The target is the Spx/MgsR family RNA polymerase-binding regulatory protein from Lactococcus.

Target sequence: MIKLFSSTNCSSSKKMKQWLITNKLEFEEISILENTLLKKDILRILSLTETGVEEIISKRSSAYKKLSKIIDFDALTLNSLVELIVQNQKLLRRPLVVDEHRLQVGYNEDDIRKFLPRKVRQLGLITAIENVRIWDQAK

Starting minibinder sequence: NEVIEYIRRQLEERRRRGENPFSYTVRYRLPGSERIIPINVAGDTPEEVEEEIEFVERLIERWEEARQ

Computed backbone of the complex, before any changes:
């Protein structure tokens, strides 16, 4: 089951939601509010990252800008940083799309294809290769 | 098959580091073409991911054969 963690005033969240609908993927949409995610949810998301917590923190957010004036984020332990995120979930980048094995942060039209069923991805690759052949012949 | 070797190496490295080995995306230029395509491999088990890597490998091999 795909979970879409989103915000109402986020264009990337809207693009992701529309992409999931267009591709007929079943998902649960969850609006990120103050208490939406538990510590275990944050730890689960972190376990799916490639480079760690930096992937999921929005440094552009007003929450980050306000907190960085009074907290040295670089000095925090991972546990303390996770607790800070739990208490200030506006720090999170949006959208976050997760399933049992995969995480996507933000909208990227190539990367989000990892959530497609295997047959759909395979047909997509076949089609992409055929389009290259057609394009090369037209030249 | 340089892209296949690359994908396998990246997924093995992730597995060794305890990181997520269940998907990989790379943008790849097909031999002899100007075009770059996205290649996604994914699965819920290592066996499923390997099956998809093998599928991609066969498609690239057919592409290369068709060029000759």
């Amino acid at each position: 089951m795909i979970k879409l963690f989103s915000s109402t005033n986020c264009s990337s969240s809207k693009k992701m939601k529309q992409w999931l609908i267009t591709n007929k993927l079943e998902f649960e949409e969850i609006s990120i509010l103050e208490n939406t995610l538990l510590k275990k949810d944050i730890l689960r998301i972190l376990s799916l990252t490639e480079t760690g917590v930096e992937e999921i923190i929005s440094k552009r957010s007003s929450a980050y800008k306000k907190l960085s004036k009074i907290i040295d984020f670089d000095a925090l332990t991972l546990n303390s940083l996770v607790e800070l995120i739990v208490q200030n979930q506006k720090l999170l980048r949006r959208p976050l799309v997760v399933d049992e094995h995969r995480l996507q942060v933000g909208y990227n039209e190539d990367d989000i294809r990892k959530f497609l069923p295997r047959k759909v991805r395979q047909l997509g690759l076949i089609t992409a290769i055929e389009n290259v052949r057609i394009w090369d012949q037209a030249k | 098959n340089e892209v296949i070797e690359y994908i396998r190496r990246q997924l093995e490295e992730r597995r060794r580091r305890g990181e997520n080995p269940f998907s990989y995306t790379v943008r790849y230029r097909l031999p002899g073409s100007e075009r770059i395509i996205p290649i996604n491999v994914a699965g819920d088990t290592p066996e499923e991911v390997e099956e998809e890597i093998e599928f991609v490998e066969r498609l690239i091999e057919r592409w290369e054969e068709a060029r000759q």

All structures and binding effects described here are computed predictions, not measurements.

The first design, R27F+E52F, ranks lower than the starting binder, which remains the parent. In the parent, R27 on strand 1 forms a salt bridge with target D110, and E52 on helix 2 forms another with target R121. The phenylalanines still touch these partners, and F52 also meets target Q122, but neither can pair with a charge. Aromatic packing appears to be a poor substitute for at least one of these bridges.

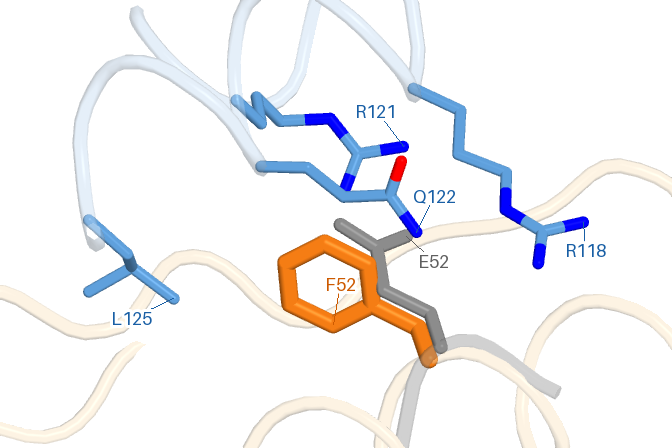
E52F beside target R118, R121, Q122 and L125, with the old side chain in gray, the new one in orange and target residues in blue. The close-ups each come from a single predicted structure, whose polar contacts are dashed; the text follows the consensus of the predictions, so the two can differ.

E19R+F22Y is predicted to strengthen binding and becomes the parent. Both mutations lie in the loop before strand 1. E19 only grazes target E50, whereas R19 lies against it and hydrogen-bonds to its backbone, so an acid near another acid gives way to a hydrogen-bond donor. Y22 rests on target H101 as F22 did. Position 19 shows the clearer change, although the two contributions are not separated.

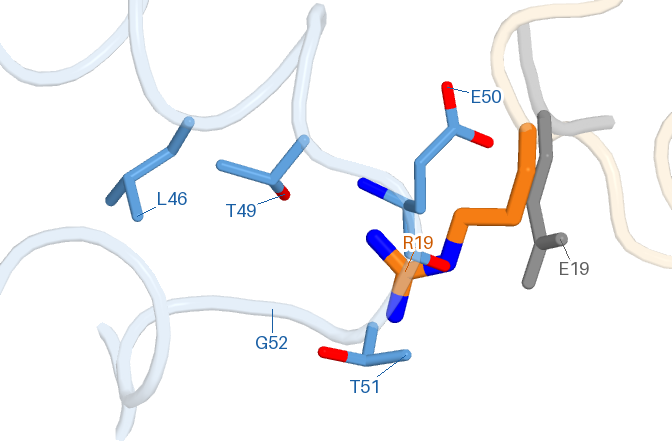
E19R with target L46, T49, E50, T51 and G52.

Predicted affinity falls sharply with I37L+A42F, both on strand 2. L37 extends the contact with target I129 to A128 and V132. F42 keeps the backbone hydrogen bond to target R121, but trades alanine's contact with target K114 for H101, R102 and the flank of R121. Binder S23 meanwhile loses target R102 and K114, suggesting that the ring crowds a closely fitted site.

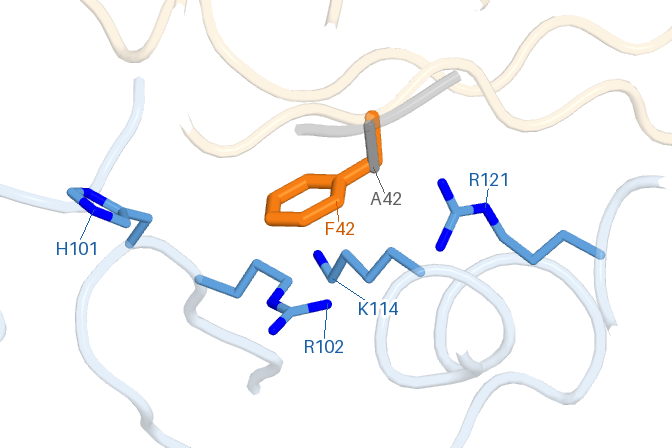
A42F with target H101, R102, K114 and R121.

R19K+E51K is predicted to be tolerated, ranking about level with the parent, which is kept. K19 reproduces the arginine's packing and backbone hydrogen bond at target E50. On helix 2, the charge reversal at position 51 removes a salt bridge to target R118 and leaves no lasting contact. That bridge seems dispensable, unless the lysine at position 19 offsets its loss.

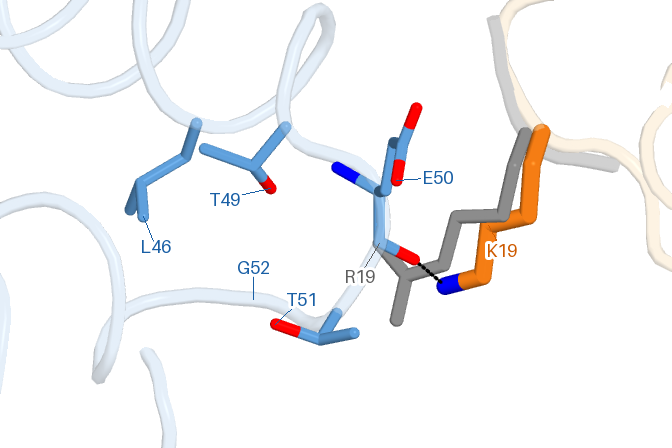
R19K with target L46, T49, E50, T51 and G52.

R19Q+L30Y is inferior to the parent by the score. Q19 preserves the contacts with target E50, though without a positive charge. In the loop between the strands, L30 lies on target I129 and V132, and the larger, more polar tyrosine fails to stay on that surface. Lost hydrophobic packing is a likely cause, but the missing charge may also contribute.

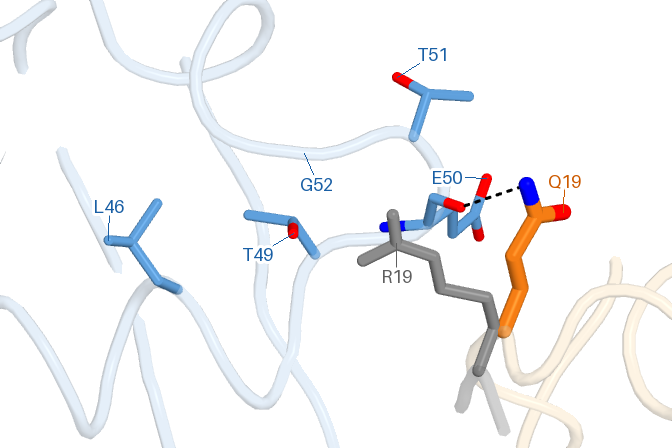
R19Q with target L46, T49, E50, T51 and G52.

R27K+I39A+G43A is predicted to be severely damaging. K27 retains the salt bridge to target D110 but not the arginine's packing against it. On strand 2, A39 gives up a marginal contact with target L125. In the following loop, G43 makes a backbone hydrogen bond to target R102 that A43 does not. This loop may need glycine's conformational freedom, and shortening I39 could loosen the binder's own core, but no single cause is isolated.

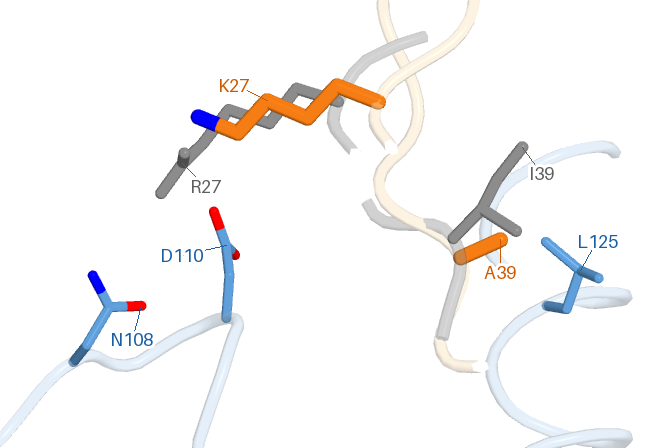
R27K and I39A with target N108, D110 and L125.

S23A+E48D+F55G also ranks far below the parent. On strand 1, A23 keeps the serine's contact with target R102 but loses K114. On helix 2, D48 makes the same backbone hydrogen bond to target R118 as E48. G55 abandons the phenylalanine's packing on target Q122 and I126. Because glycine both removes the ring and tends to destabilize helices, it is the most plausible source of the drop.

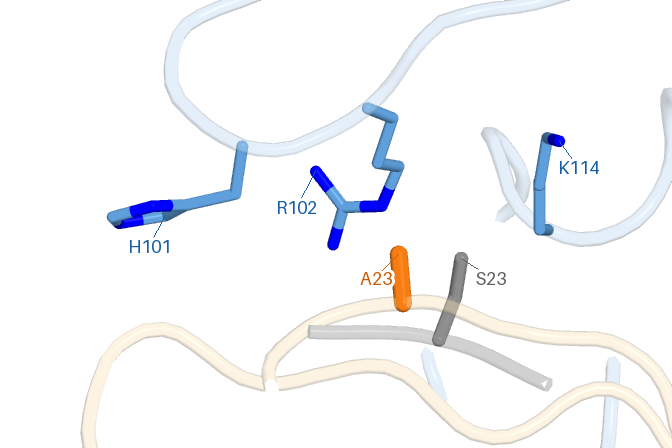
S23A with target H101, R102 and K114.

With E52L+F55L, binding is predicted to weaken greatly. Binder E52 bridges to target R118 and R121 in the parent, while L52 instead lies against Q122 and L125. L55 still reaches target Q122 and I126, with a smaller side chain. The binder shifts on the target, and a new salt bridge from its E48 to target R118 does not rescue the design. Helix 2 may depend on the acid, the ring or both to hold its position.

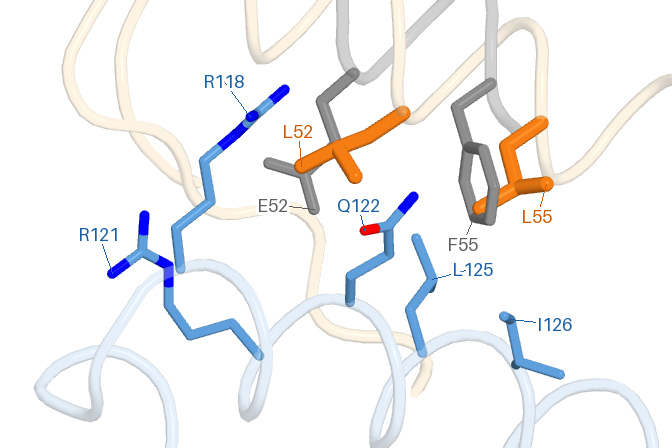
E52L and F55L with target R118, R121, Q122, L125 and I126.

Y22F+P38R lowers predicted affinity. F22 no longer stays against target H101. On strand 2, R38 adds a salt bridge to the contact that proline made with target D110, but also brings its positive charge close to target R113. Binder N40 loses its hydrogen bond to the backbone of target D110. Repulsion and these lost contacts may together outweigh the new bridge.

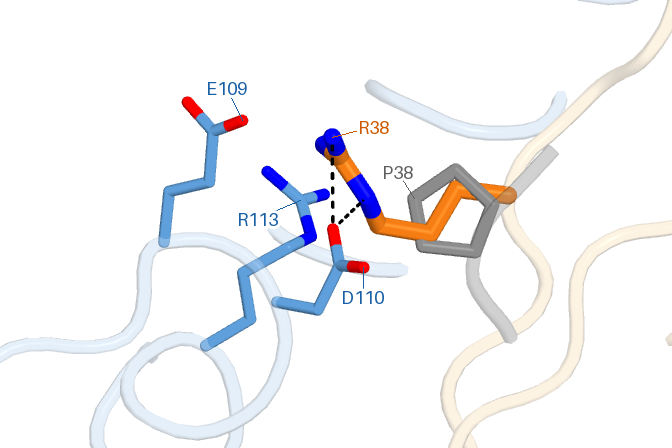
P38R with target E109, D110 and R113.

S33V+A42Y+E48D is far inferior by the score, and no reliable bound arrangement emerges. In the parent, loop residue S33 hydrogen-bonds to target D136, A42 fits against target K114, and the E48 backbone bonds to target R118. The new contacts cannot be assessed. The result echoes the design containing A42F, however, and is consistent with too little room for a ring at position 42.

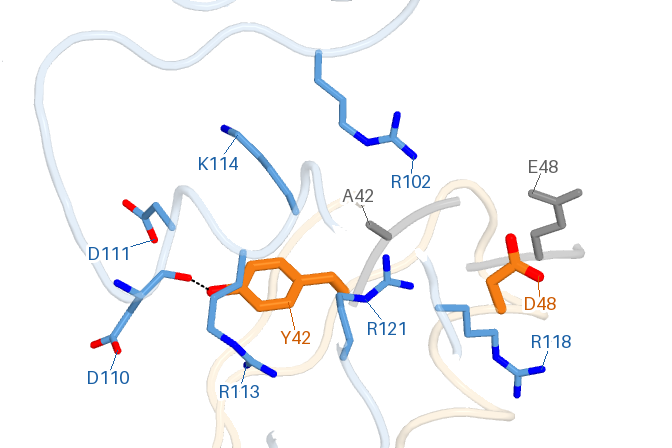
A42Y and E48D with target R102, D110, D111, R113, K114, R118 and R121.

T25S+N40V is predicted to be advantageous and is carried forward. On strand 1, T25 rests against target D110 and D111, whereas the smaller S25 hydrogen-bonds to D111. On strand 2, V40 gives up the asparagine's bond to the backbone of target D110, keeps its packing on target R113 and R121, and adds K114. Valine favors strands and plausibly suits the aliphatic stems of these basic residues. Either mutation could account for the gain.

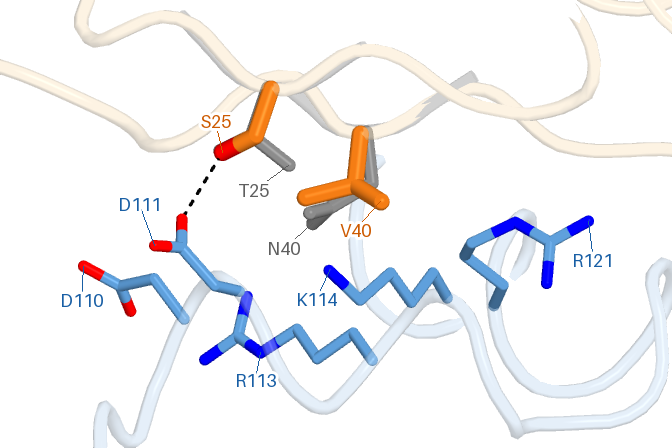
T25S and N40V with target D110, D111, R113, K114 and R121.

R14H+S33A+L59Q ranks higher still and becomes the parent. On helix 1, H14 stays against target E50 without the arginine's salt bridge, and A33 loses the hydrogen bond to target D136. On helix 2, Q59 touches target L125 but no longer I126 or I129. These losses do not explain the improvement. It may arise elsewhere: binder N20 releases the backbone of target H101 and forms backbone-to-backbone hydrogen bonds with target S47 and T49, while binder I37 gains contact with target A128.

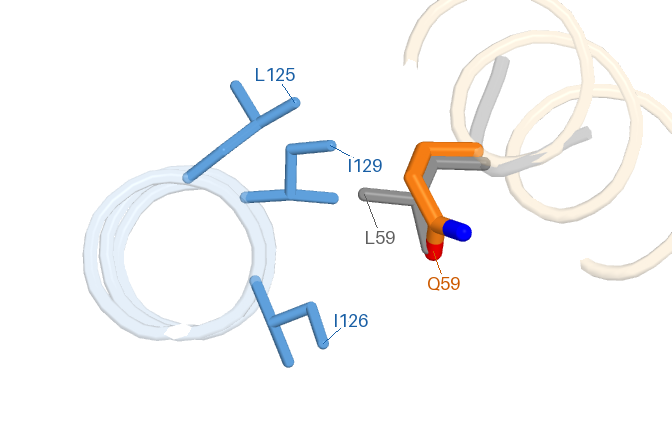
L59Q with target L125, I126 and I129.

H14A+F55A is predicted to weaken binding substantially. A14 no longer reaches target E50, and A55 only brushes target Q122, where the ring covered Q122, L125 and I126. Binder N20 also leaves target S47, L48 and T49 and returns to H101. Alanine suits helices, so this result points toward lost packing rather than helix disruption, although position 14 may share the responsibility.

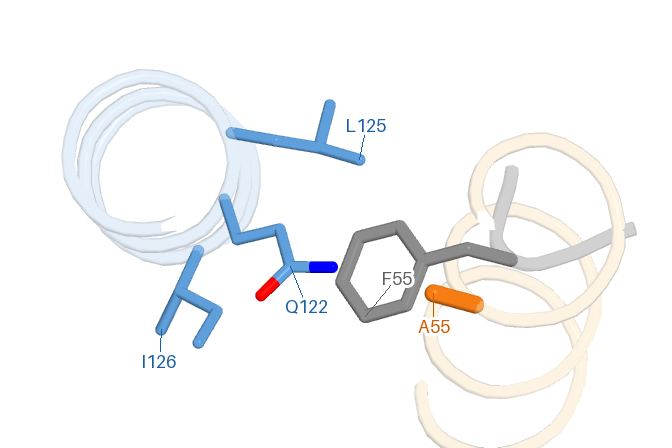
F55A with target Q122, L125 and I126.

A steep fall in predicted affinity accompanies A42D+E52Q. D42 forms salt bridges with target R102, R118 and R121, but loses alanine's contact with K114, and its backbone bond moves from R121 to R118. Neutral Q52 touches target R118 and gives up the bridge to R121. Binder N20 again loses its bonds to target S47 and T49. Complementary charge is apparently not enough here, perhaps because aspartate is costly to bury where alanine fits closely.

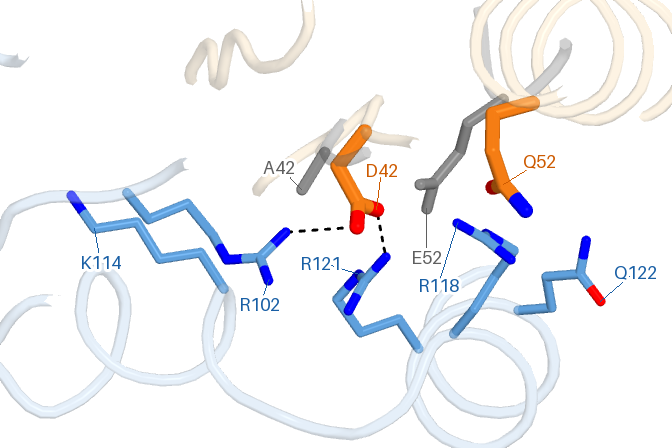
A42D and E52Q with target R102, K114, R118, R121 and Q122.

Y24Q+R27H+A33L ranks much lower than the parent. Position 24, on strand 1, has little target contact with either side chain, so any effect may lie within the binder's fold. R27 hydrogen-bonds to target N108 and forms salt bridges with D110 and D111, whereas the shorter, mostly neutral H27 manages only a hydrogen bond to D110. L33 adds packing on target V132 and D136, but binder W63 loses V132. The reduced polar network at position 27 is a likely contributor.

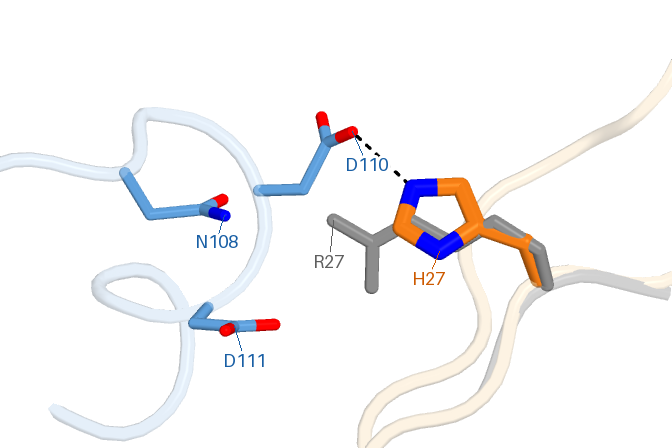
R27H with target N108, D110 and D111.

Y22F+W63Y is predicted to be damaging. F22 keeps target H101 but loses L48, and binder N20 detaches from target S47, L48 and T49. Near the end of helix 2, Y63 covers target I129 and V132 but misses R133, which the larger tryptophan reaches. Both designs containing Y22F rank lower, hinting that the hydroxyl helps seat this loop, though neither tests it alone.

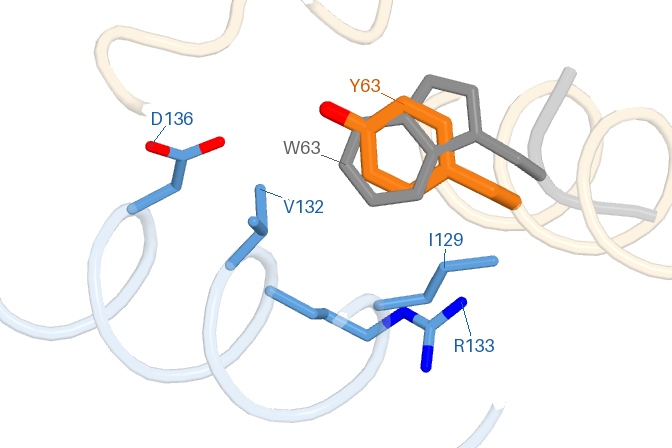
W63Y with target I129, V132, R133 and D136.

The best design overall combines E19R+F22Y, T25S+N40V and R14H+S33A+L59Q. It ranks far above the starting binder, and its interface is predicted with confidence.

Final sequence: NEVIEYIRRQLEEHRRRGRNPYSYSVRYRLPGAERIIPIVVAGDTPEEVEEEIEFVERQIERWEEARQ

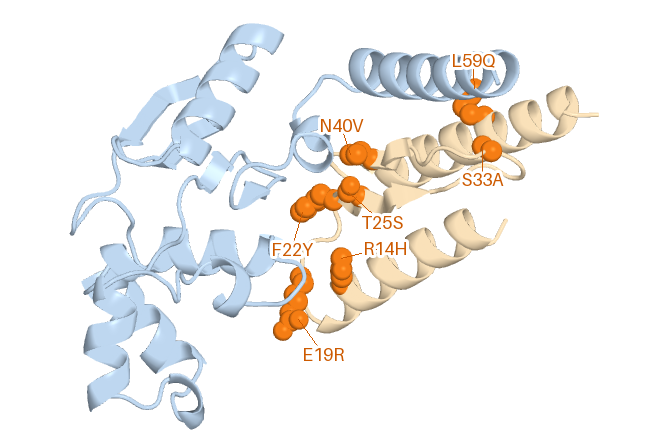
The final complex, with the target in pale blue, the binder in pale orange and side chains that differ from the start as orange spheres.

Because the mutations were made in groups, the preferences at individual positions are inferences. Along the target helix from Q122 to R133, the predictions favor large hydrophobic binder residues: F55 over Q122, L125 and I126, L30 on I129 and V132, and W63 reaching R133. Glutamine is acceptable at binder position 59. The main charge pairs are binder R27 with target D110 and D111, and binder E52 with target R121, while binder E51 appears less important.

Around target R102, D111, K114 and R121, the predictions favor compact binder residues, namely S23, S25, V40, A42 and G43. Near target S47 to T51 and H101, they favor arginine or lysine at binder position 19, tyrosine at 22, and a loop that lets N20 pair with the target backbone. They argue against rings or aspartate at binder position 42, a smaller residue at 55, loss of the acid at 52, replacement of the arginine at 27, and a positive charge beside target R113.